# Fitting a helical minibinder to Clostridium PilM

A lone tryptophan, set on a strand beside a largely hydrophobic helix face, marked the binding site on the Clostridium pilus assembly protein PilM. The sequence used may represent one domain of the protein.

Target: MKVGIDINNRKILLTVVEKMKERGHWVVDLSNEERGNKGQIVFRKTLLANVTKVDFYMGIEFVDNISKYELFYDENFLSEVCCNELKKVITRLNKELNCIGGSNLYLVKNTNSPAVYMKIPMEDRDIIEDYCLDEIIEILLKMQ

Starting minibinder, 72 residues: NFRAMQEIGKKAEKAFDESKASRALQERLVEALQEALQALGEDAGSPTPSPELRRALRSFDRALREVEKANQ

Predicted structure:
């Protein structure tokens, strides 16, 4: 499958990209440097995902000054399955993932493929890196 | 530069739809497209393309033609 990956942490990004490629998948790395305004960045990511015809888009943003895990998706079968599987992963950390359907996030709304975008508290980055990446990758492999 | 981004995106989309090129060639086109889109975003407001934008657009055109040739 061809997967659009957008992760705002370089180490985690490279790990996910490498492991997906080792499993024989094609990864379109949509992570960009912080050049230009946020609107332009989001537009370019969406354009790239649509032009390259990705089968699924996953964004992960580690965010300062939030305490809750949120996942934004546009309502479709694969994105709902992804939400439910990610809930299981986050629940094992004794945290709650709040899945928000009908999202107005530009990337989720305007990407032609099924798309999810997850915001994670920055303070939990190391826990996600150490304990969750393999499970997240296995979830991505099911988005066919 | 919104229109310019859409124009190069449209050209690349056609090449990806035909998808006869190797994965390696298509990945190079993705990378070149990303760099060209980024350069277009950075060059907004200039009437004359910067050397960086011209270089990125030439690299994109080269990568695109390699994929188009493979698709024939």
């Amino acid at each position: 499958m061809k997967v659009g990956i957008d992760i705002n942490n370089r180490k985690i990004l490279l790990t996910v990209v490498e492991k997906m490629k080792e499993r024989g998948h094609w990864v379109v790395d949509l992570s960009n440097e912080e050049r230009g305004n946020k609107g332009q960045i989001v537009f370019r990511k969406t354009l790239l995902a649509n032009v390259t015809k990705v089968d699924f888009y996953m964004g992960i943003e580690f965010v300062d000054n939030i305490s809750k895990y949120e996942l934004f998706y546009d309502e479709n079968f694969l994105s709902e399955v992804c939400c439910n599987e990610l809930k299981k992963v986050i629940t094992r950390l004794n945290k709650e993932l709040n899945c928000i359907g009908g999202s107005n996030l530009y990337l989720v709304k305007n990407t032609n493929s099924p798309a999810v975008y997850m915001k994670i508290p920055m303070e939990d980055r190391d826990i996600i890196e150490d304990y969750c990446l393999d499970e997240i990758i296995e979830i991505l492999l099911k988005m066919q | 530069n919104f229109r310019a981004m859409q124009e190069i995106g449209k050209k690349a989309e056609k090449a990806f739809d035909e998808s006869k090129a190797s994965r390696a060639l298509q990945e190079r086109l993705v990378e070149a497209l990303q760099e060209a889109l980024q350069a277009l975003g950075e060059d907004a407001g200039s009437p004359t393309p910067s050397p960086e934008l011209r270089r990125a657009l030439r690299s994109f055109d080269r990568a695109l033609r390699e994929v188009e040739k493979a698709n024939q």

All structures and binding outcomes here were computational predictions, and none was measured experimentally.

In the starting model, binder helix 1 laid F2, M5 and Q6 against target F43, and paired E13 and D17 with target K53. Binder helix 2 gathered R23, Q26 and E27 around target W26, while its V30, L33 and L37 covered the target helix between R44 and T52. Each round made substitutions in the incumbent, the best binder so far.

## Round 1

E13Q+L33E ranked far worse than the starting design. The variant could not be placed reliably on the target. Binder E13 had formed a salt bridge with target K53, and L33 had rested against target L48 and V51. Removing a charge pair while pushing a carboxylate into a hydrophobic patch probably hurt, although the two effects were not separated.

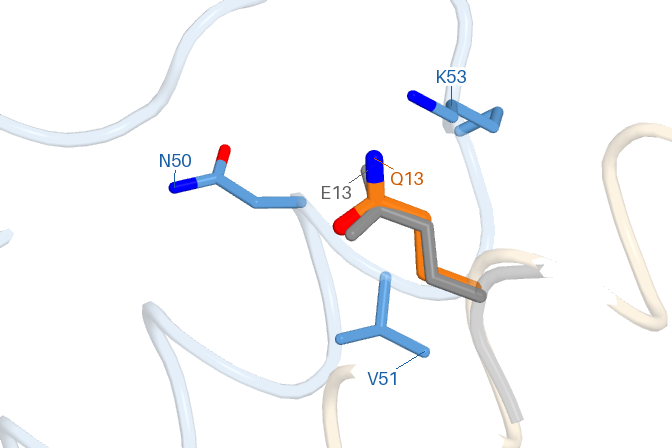
E13Q, overlaid on the earlier pose near target N50, V51 and K53, with the old side chain gray, the new one orange and target residues blue. These views use one predicted model apiece and draw its polar contacts as dashes; the description keeps to bonds found in a majority of the models.

## Round 2

F2Y+L37E was predicted to destabilize the complex severely, and no dependable binding arrangement emerged. Tyrosine preserved the aromatic ring that had met target F43. Suspicion therefore fell on the helix 2 glutamate, which replaced a leucine nestled against target R44 and L47.

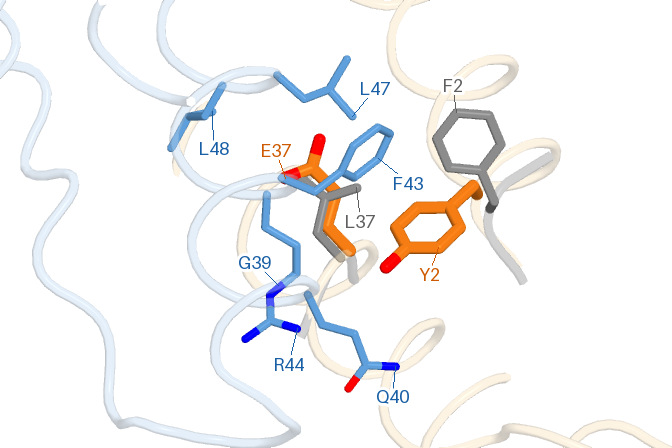
L37E and F2Y with target Q40, F43, R44 and L47.

## Round 3

F2E+Q6D+F16M was predicted to diminish binding. On helix 1, E2 still leaned on target F43, but the short D6 only grazed it, and M16 met target W26 instead of V51 and T52. Thinner coverage of the target helix was a plausible cause.

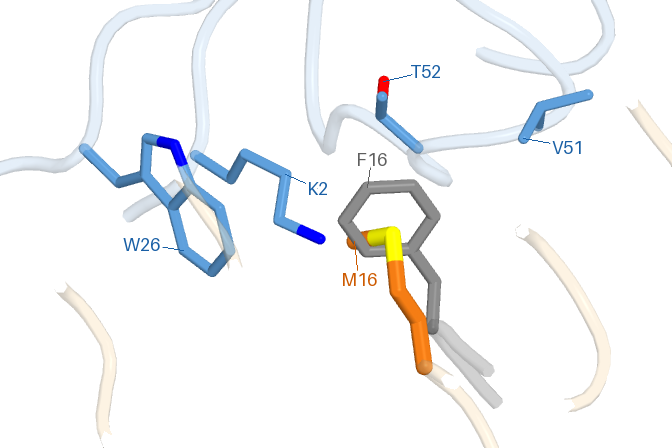
F16M among target K2, W26, V51 and T52.

## Round 4

With F2I+L33R, the design was predicted to bind much more weakly. Its position on the target was uncertain, leaving only the old contacts as a guide. Arginine probably suited the nonpolar target L48 and V51 no better than glutamate had, and isoleucine also removed the ring beside target F43.

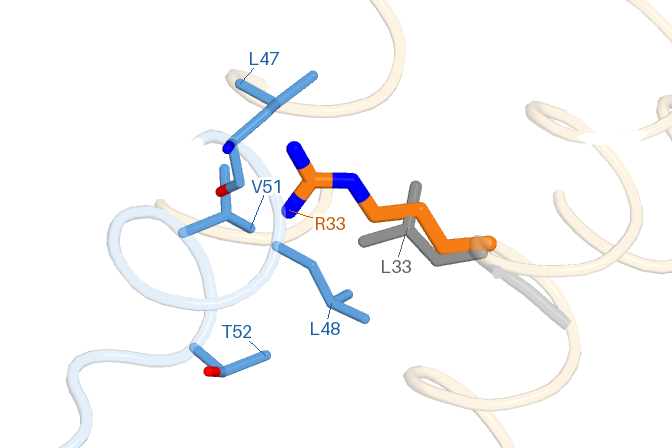
L33R, overlaid on the earlier pose, with target L47, L48, V51 and T52.

## Round 5

A12D+Q34E was predicted to be very harmful, and the model settled on no trustworthy pose. Binder A12 had sat at the edge of target V51, while Q34 had hydrogen-bonded to the backbone of target D29. The new acids may have been penalized for lying beside a hydrophobic group and another acid, respectively.

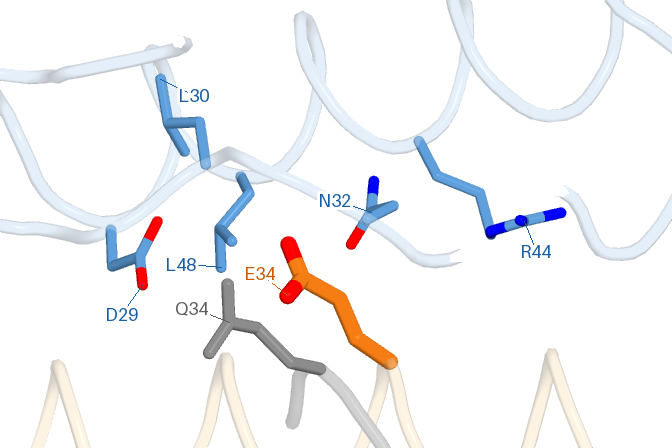
Q34E, overlaid on the earlier pose, near target D29, N32, R44 and L48.

## Round 6

G9F+E13K ranked worse, leaving the starting design as the incumbent. The new phenylalanine on helix 1 reached target L47 and V51, but K13 lost the salt bridge to target K53. Binder M5 also left target F43, and L37 left target R44 and L47, suggesting that the added bulk propped the interface open.

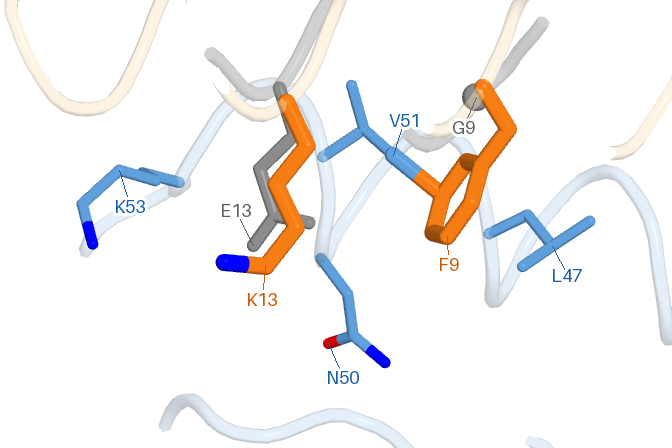
E13K and G9F facing target L47, N50, V51 and K53.

## Round 7

Q34I+L37H was predicted to diminish binding sharply. No reliable complex was obtained. Isoleucine could not supply the side-chain hydrogen bond to the backbone of target D29, and the more polar histidine may have fitted poorly where leucine had met target L47.

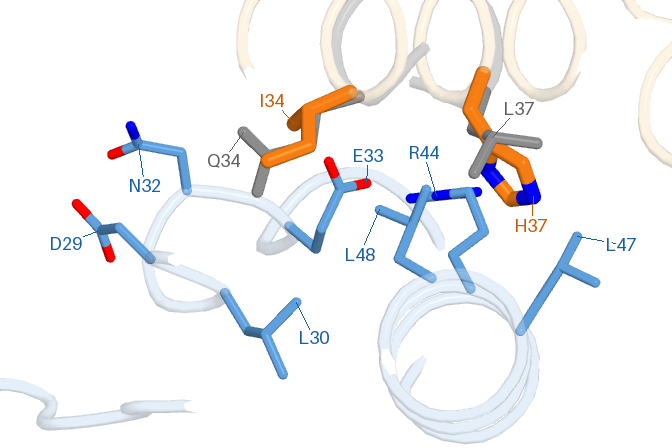
L37H and Q34I near target D29, R44, L47 and L48.

## Round 8

Q34K+E42V was predicted to boost binding and became the incumbent. On helix 2, K34 kept the contact with target L48 and the hydrogen bond to the backbone of target D29. It added a salt bridge to that aspartate and a hydrogen bond to the backbone of target S31. V42 gave up a salt bridge with target R35 and found no lasting partner. Lysine, with its nonpolar stem and charged tip, looked well matched to this spot, but neither substitution was tested alone.

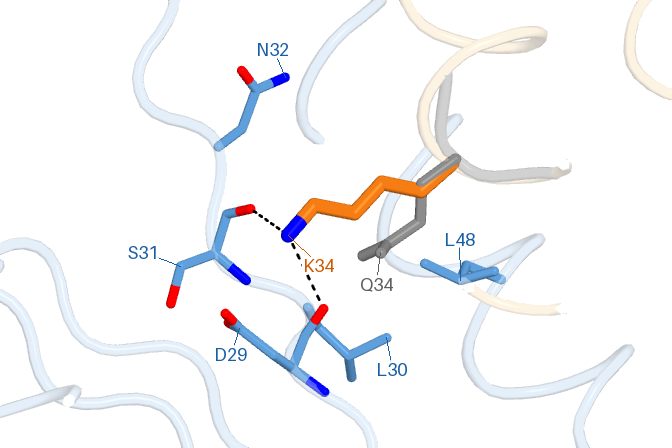
Q34K beside target D29, S31 and L48.

## Round 9

Q26T+E27R ranked far below the new incumbent. Both helix 2 positions had pressed against target W26, and although T26 still did, R27 merely brushed the ring. Binder E13 also lost its packing against target K53. These modest changes did not fully explain so large a drop.

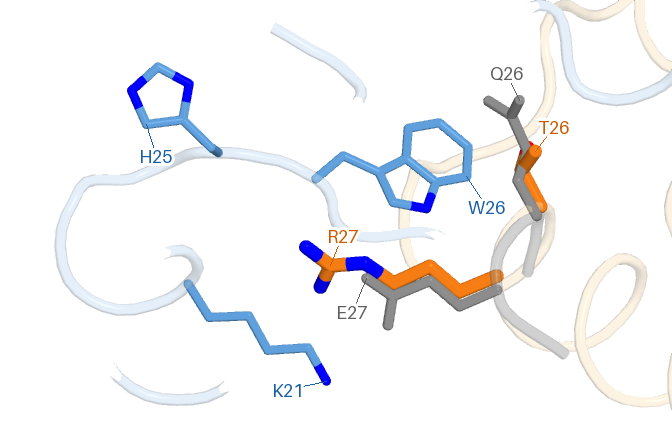
E27R and Q26T with target K21, H25 and W26.

## Round 10

For E13F+R23E+L33N, the prediction was a greatly destabilized complex. The binder had no well-defined placement. The replaced residues had engaged target K53, W26 and L48, respectively, so disruption of any of these regions could have contributed.

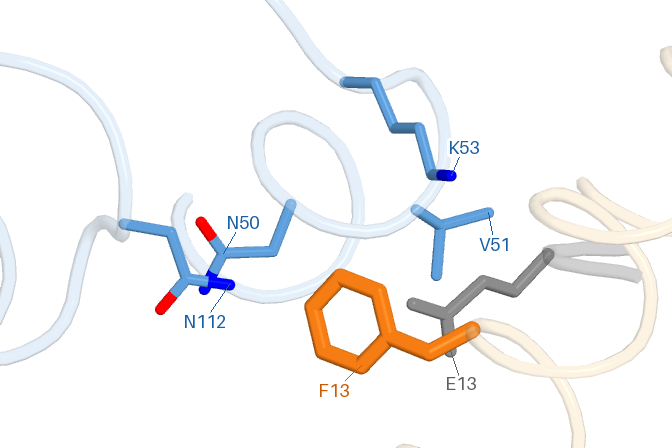
E13F near target N50, V51, K53 and N112.

## Round 11

The Q26N+L33F+K34Y variant was predicted to bind far more weakly. N26 stayed on target W26, and F33 covered target L48 and V51. Y34 found a hydrogen bond to the backbone of target L30 but surrendered the lysine's links to target D29 and S31, the most evident loss and a likely contributor.

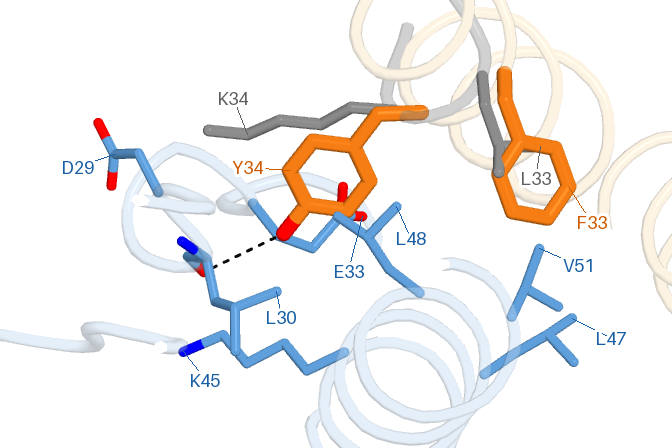
K34Y and L33F with target D29, L30, L48 and V51.

## Round 12

E27L+L33V ranked much worse. L27 still touched target W26 and V33 still touched target L48, so the contacts offered no clear explanation. Valine's shorter reach and lower helix propensity were possibilities, as was the loss of charge at binder position 27.

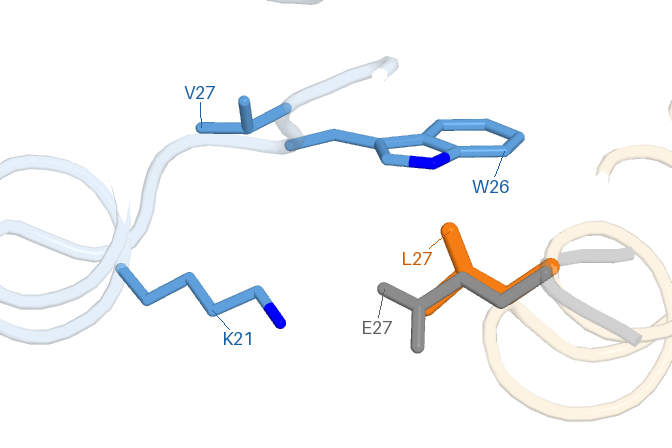
E27L beside target K21, W26 and V27.

## Round 13

F2Y+V42H was predicted to stabilize the complex, and both substitutions were carried forward. Y2 retained the packing against target Q40 and F43. Where valine had made no steady contact, H42 lay against target E34 and hydrogen-bonded to it. Binder Q38 also reached that glutamate, and M5 gained target Q40, so either helix could have contributed. The result strengthened the suspicion about L37E in round 2.

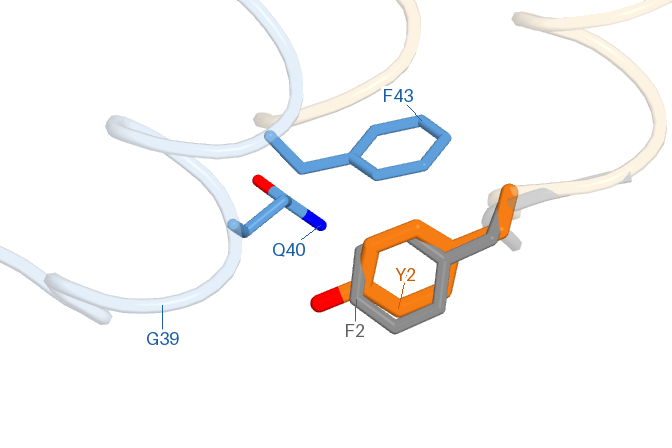
F2Y next to target G39, Q40 and F43.

## Round 14

Q6E+E27Y+K34L was predicted to be strongly harmful. E6 remained on target F43, and Y27 added contacts with target K21 and the backbone of target V27. However, L34 touched only target N32, having lost D29, S31 and L48. Binder M5, R23 and V30 each shed a contact too. As in round 11, a steep decline accompanied removal of the lysine.

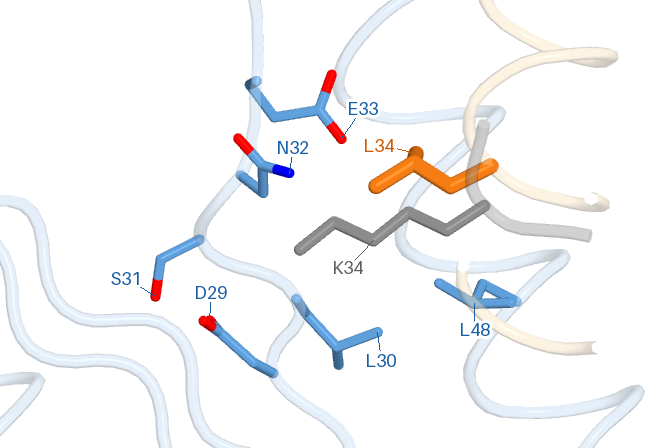
K34L among target D29, S31, N32 and L48.

## Round 15

With Q6L+F16L+S22P, the design was predicted to bind more tightly and took over as the incumbent. L6 offered target F43 a more hydrophobic partner, while L16 kept target T52 but released V51. P22, in the loop before helix 2, had no persistent target contact. Better nonpolar packing or a stiffer loop might have helped, but the contacts alone did not account for the gain.

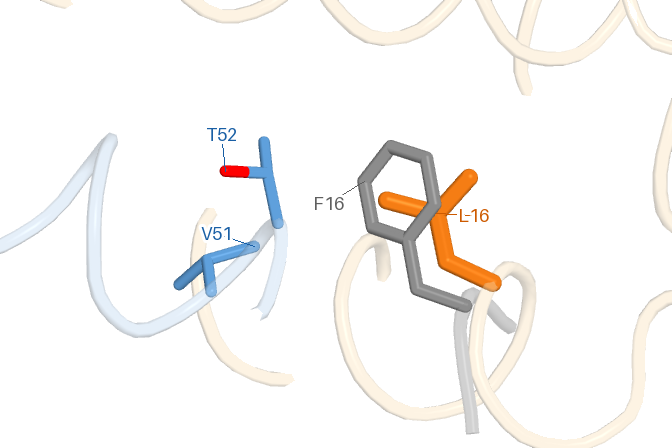
F16L beside target V51 and T52.

## Round 16

E13W+R23T was predicted to diminish binding. W13 lay against target V51 and K53 but could not form the salt bridge. The short T23 scarcely reached target W26 and lost arginine's hydrogen bonds to the backbone of target G24 and H25. Added bulk apparently did not repay these polar losses.

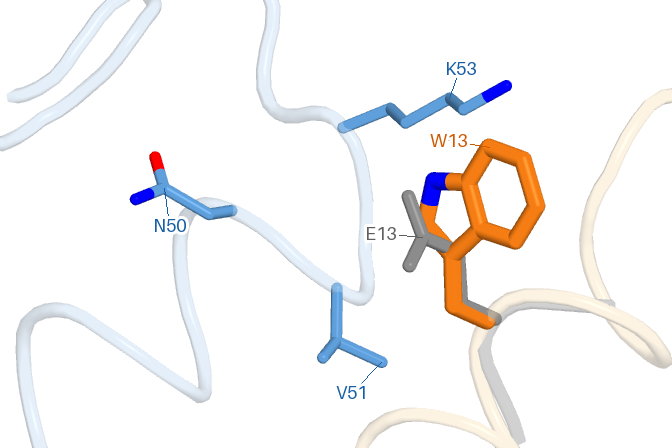
E13W facing target N50, V51 and K53.

## Round 17

M5Y+L33F was predicted to be harmless, ranking about level with the incumbent, which was retained. Y5 hydrogen-bonded to target Q40 and R44. F33 extended onto target L47 while binder L37 lost that contact, so gains and losses may have cancelled.

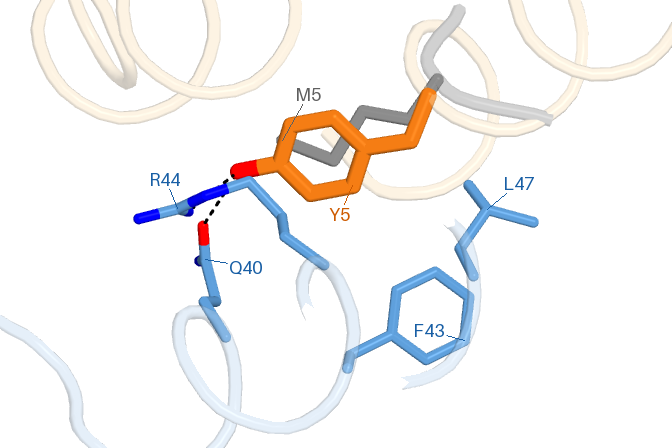
M5Y with target Q40, F43, R44 and L47.

## The resulting design

The best design came from round 15 and ranked far better than the start. It carried F2Y+Q6L+F16L+S22P+Q34K+E42H, and its interface was predicted with confidence.

Final sequence: NYRAMLEIGKKAEKALDESKAPRALQERLVEALKEALQALGHDAGSPTPSPELRRALRSFDRALREVEKANQ

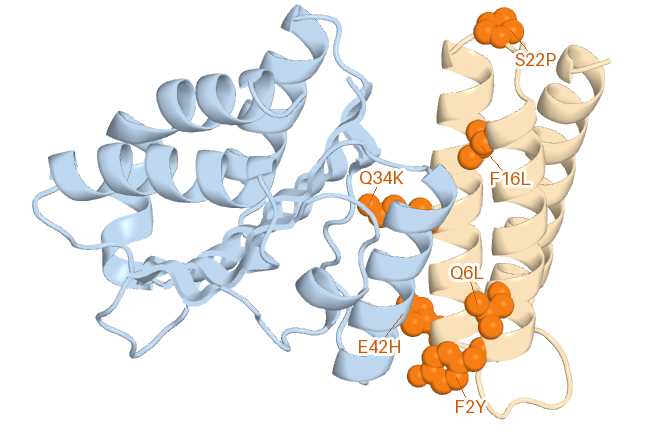
The whole final complex, with the target pale blue, the binder pale orange and side chains that differ from the start as orange spheres.

## What PilM wanted from a binder

Because substitutions were always tested in groups, preferences at single positions remained inferences. Along the target helix, the predictions favored hydrophobic cover: an aromatic residue at binder position 2, with M5 and L6, around target F43, and binder L16, V30, L33 and L37 over the stretch from target R44 to T52. Tyrosine at binder position 5 and phenylalanine at 33 were tolerated together.

Around that core, they favored matched polar partners: binder K34 for target D29 and S31, E13 and D17 for target K53, and H42 for target E34. Binder R23, Q26 and E27 were best kept around target W26, with the arginine reaching the neighboring backbone.

The predictions argued against charged or polar residues at binder positions 33 and 37, acids at 12 and 34, and trading away E13, R23 or K34, even when the replacement made new contacts.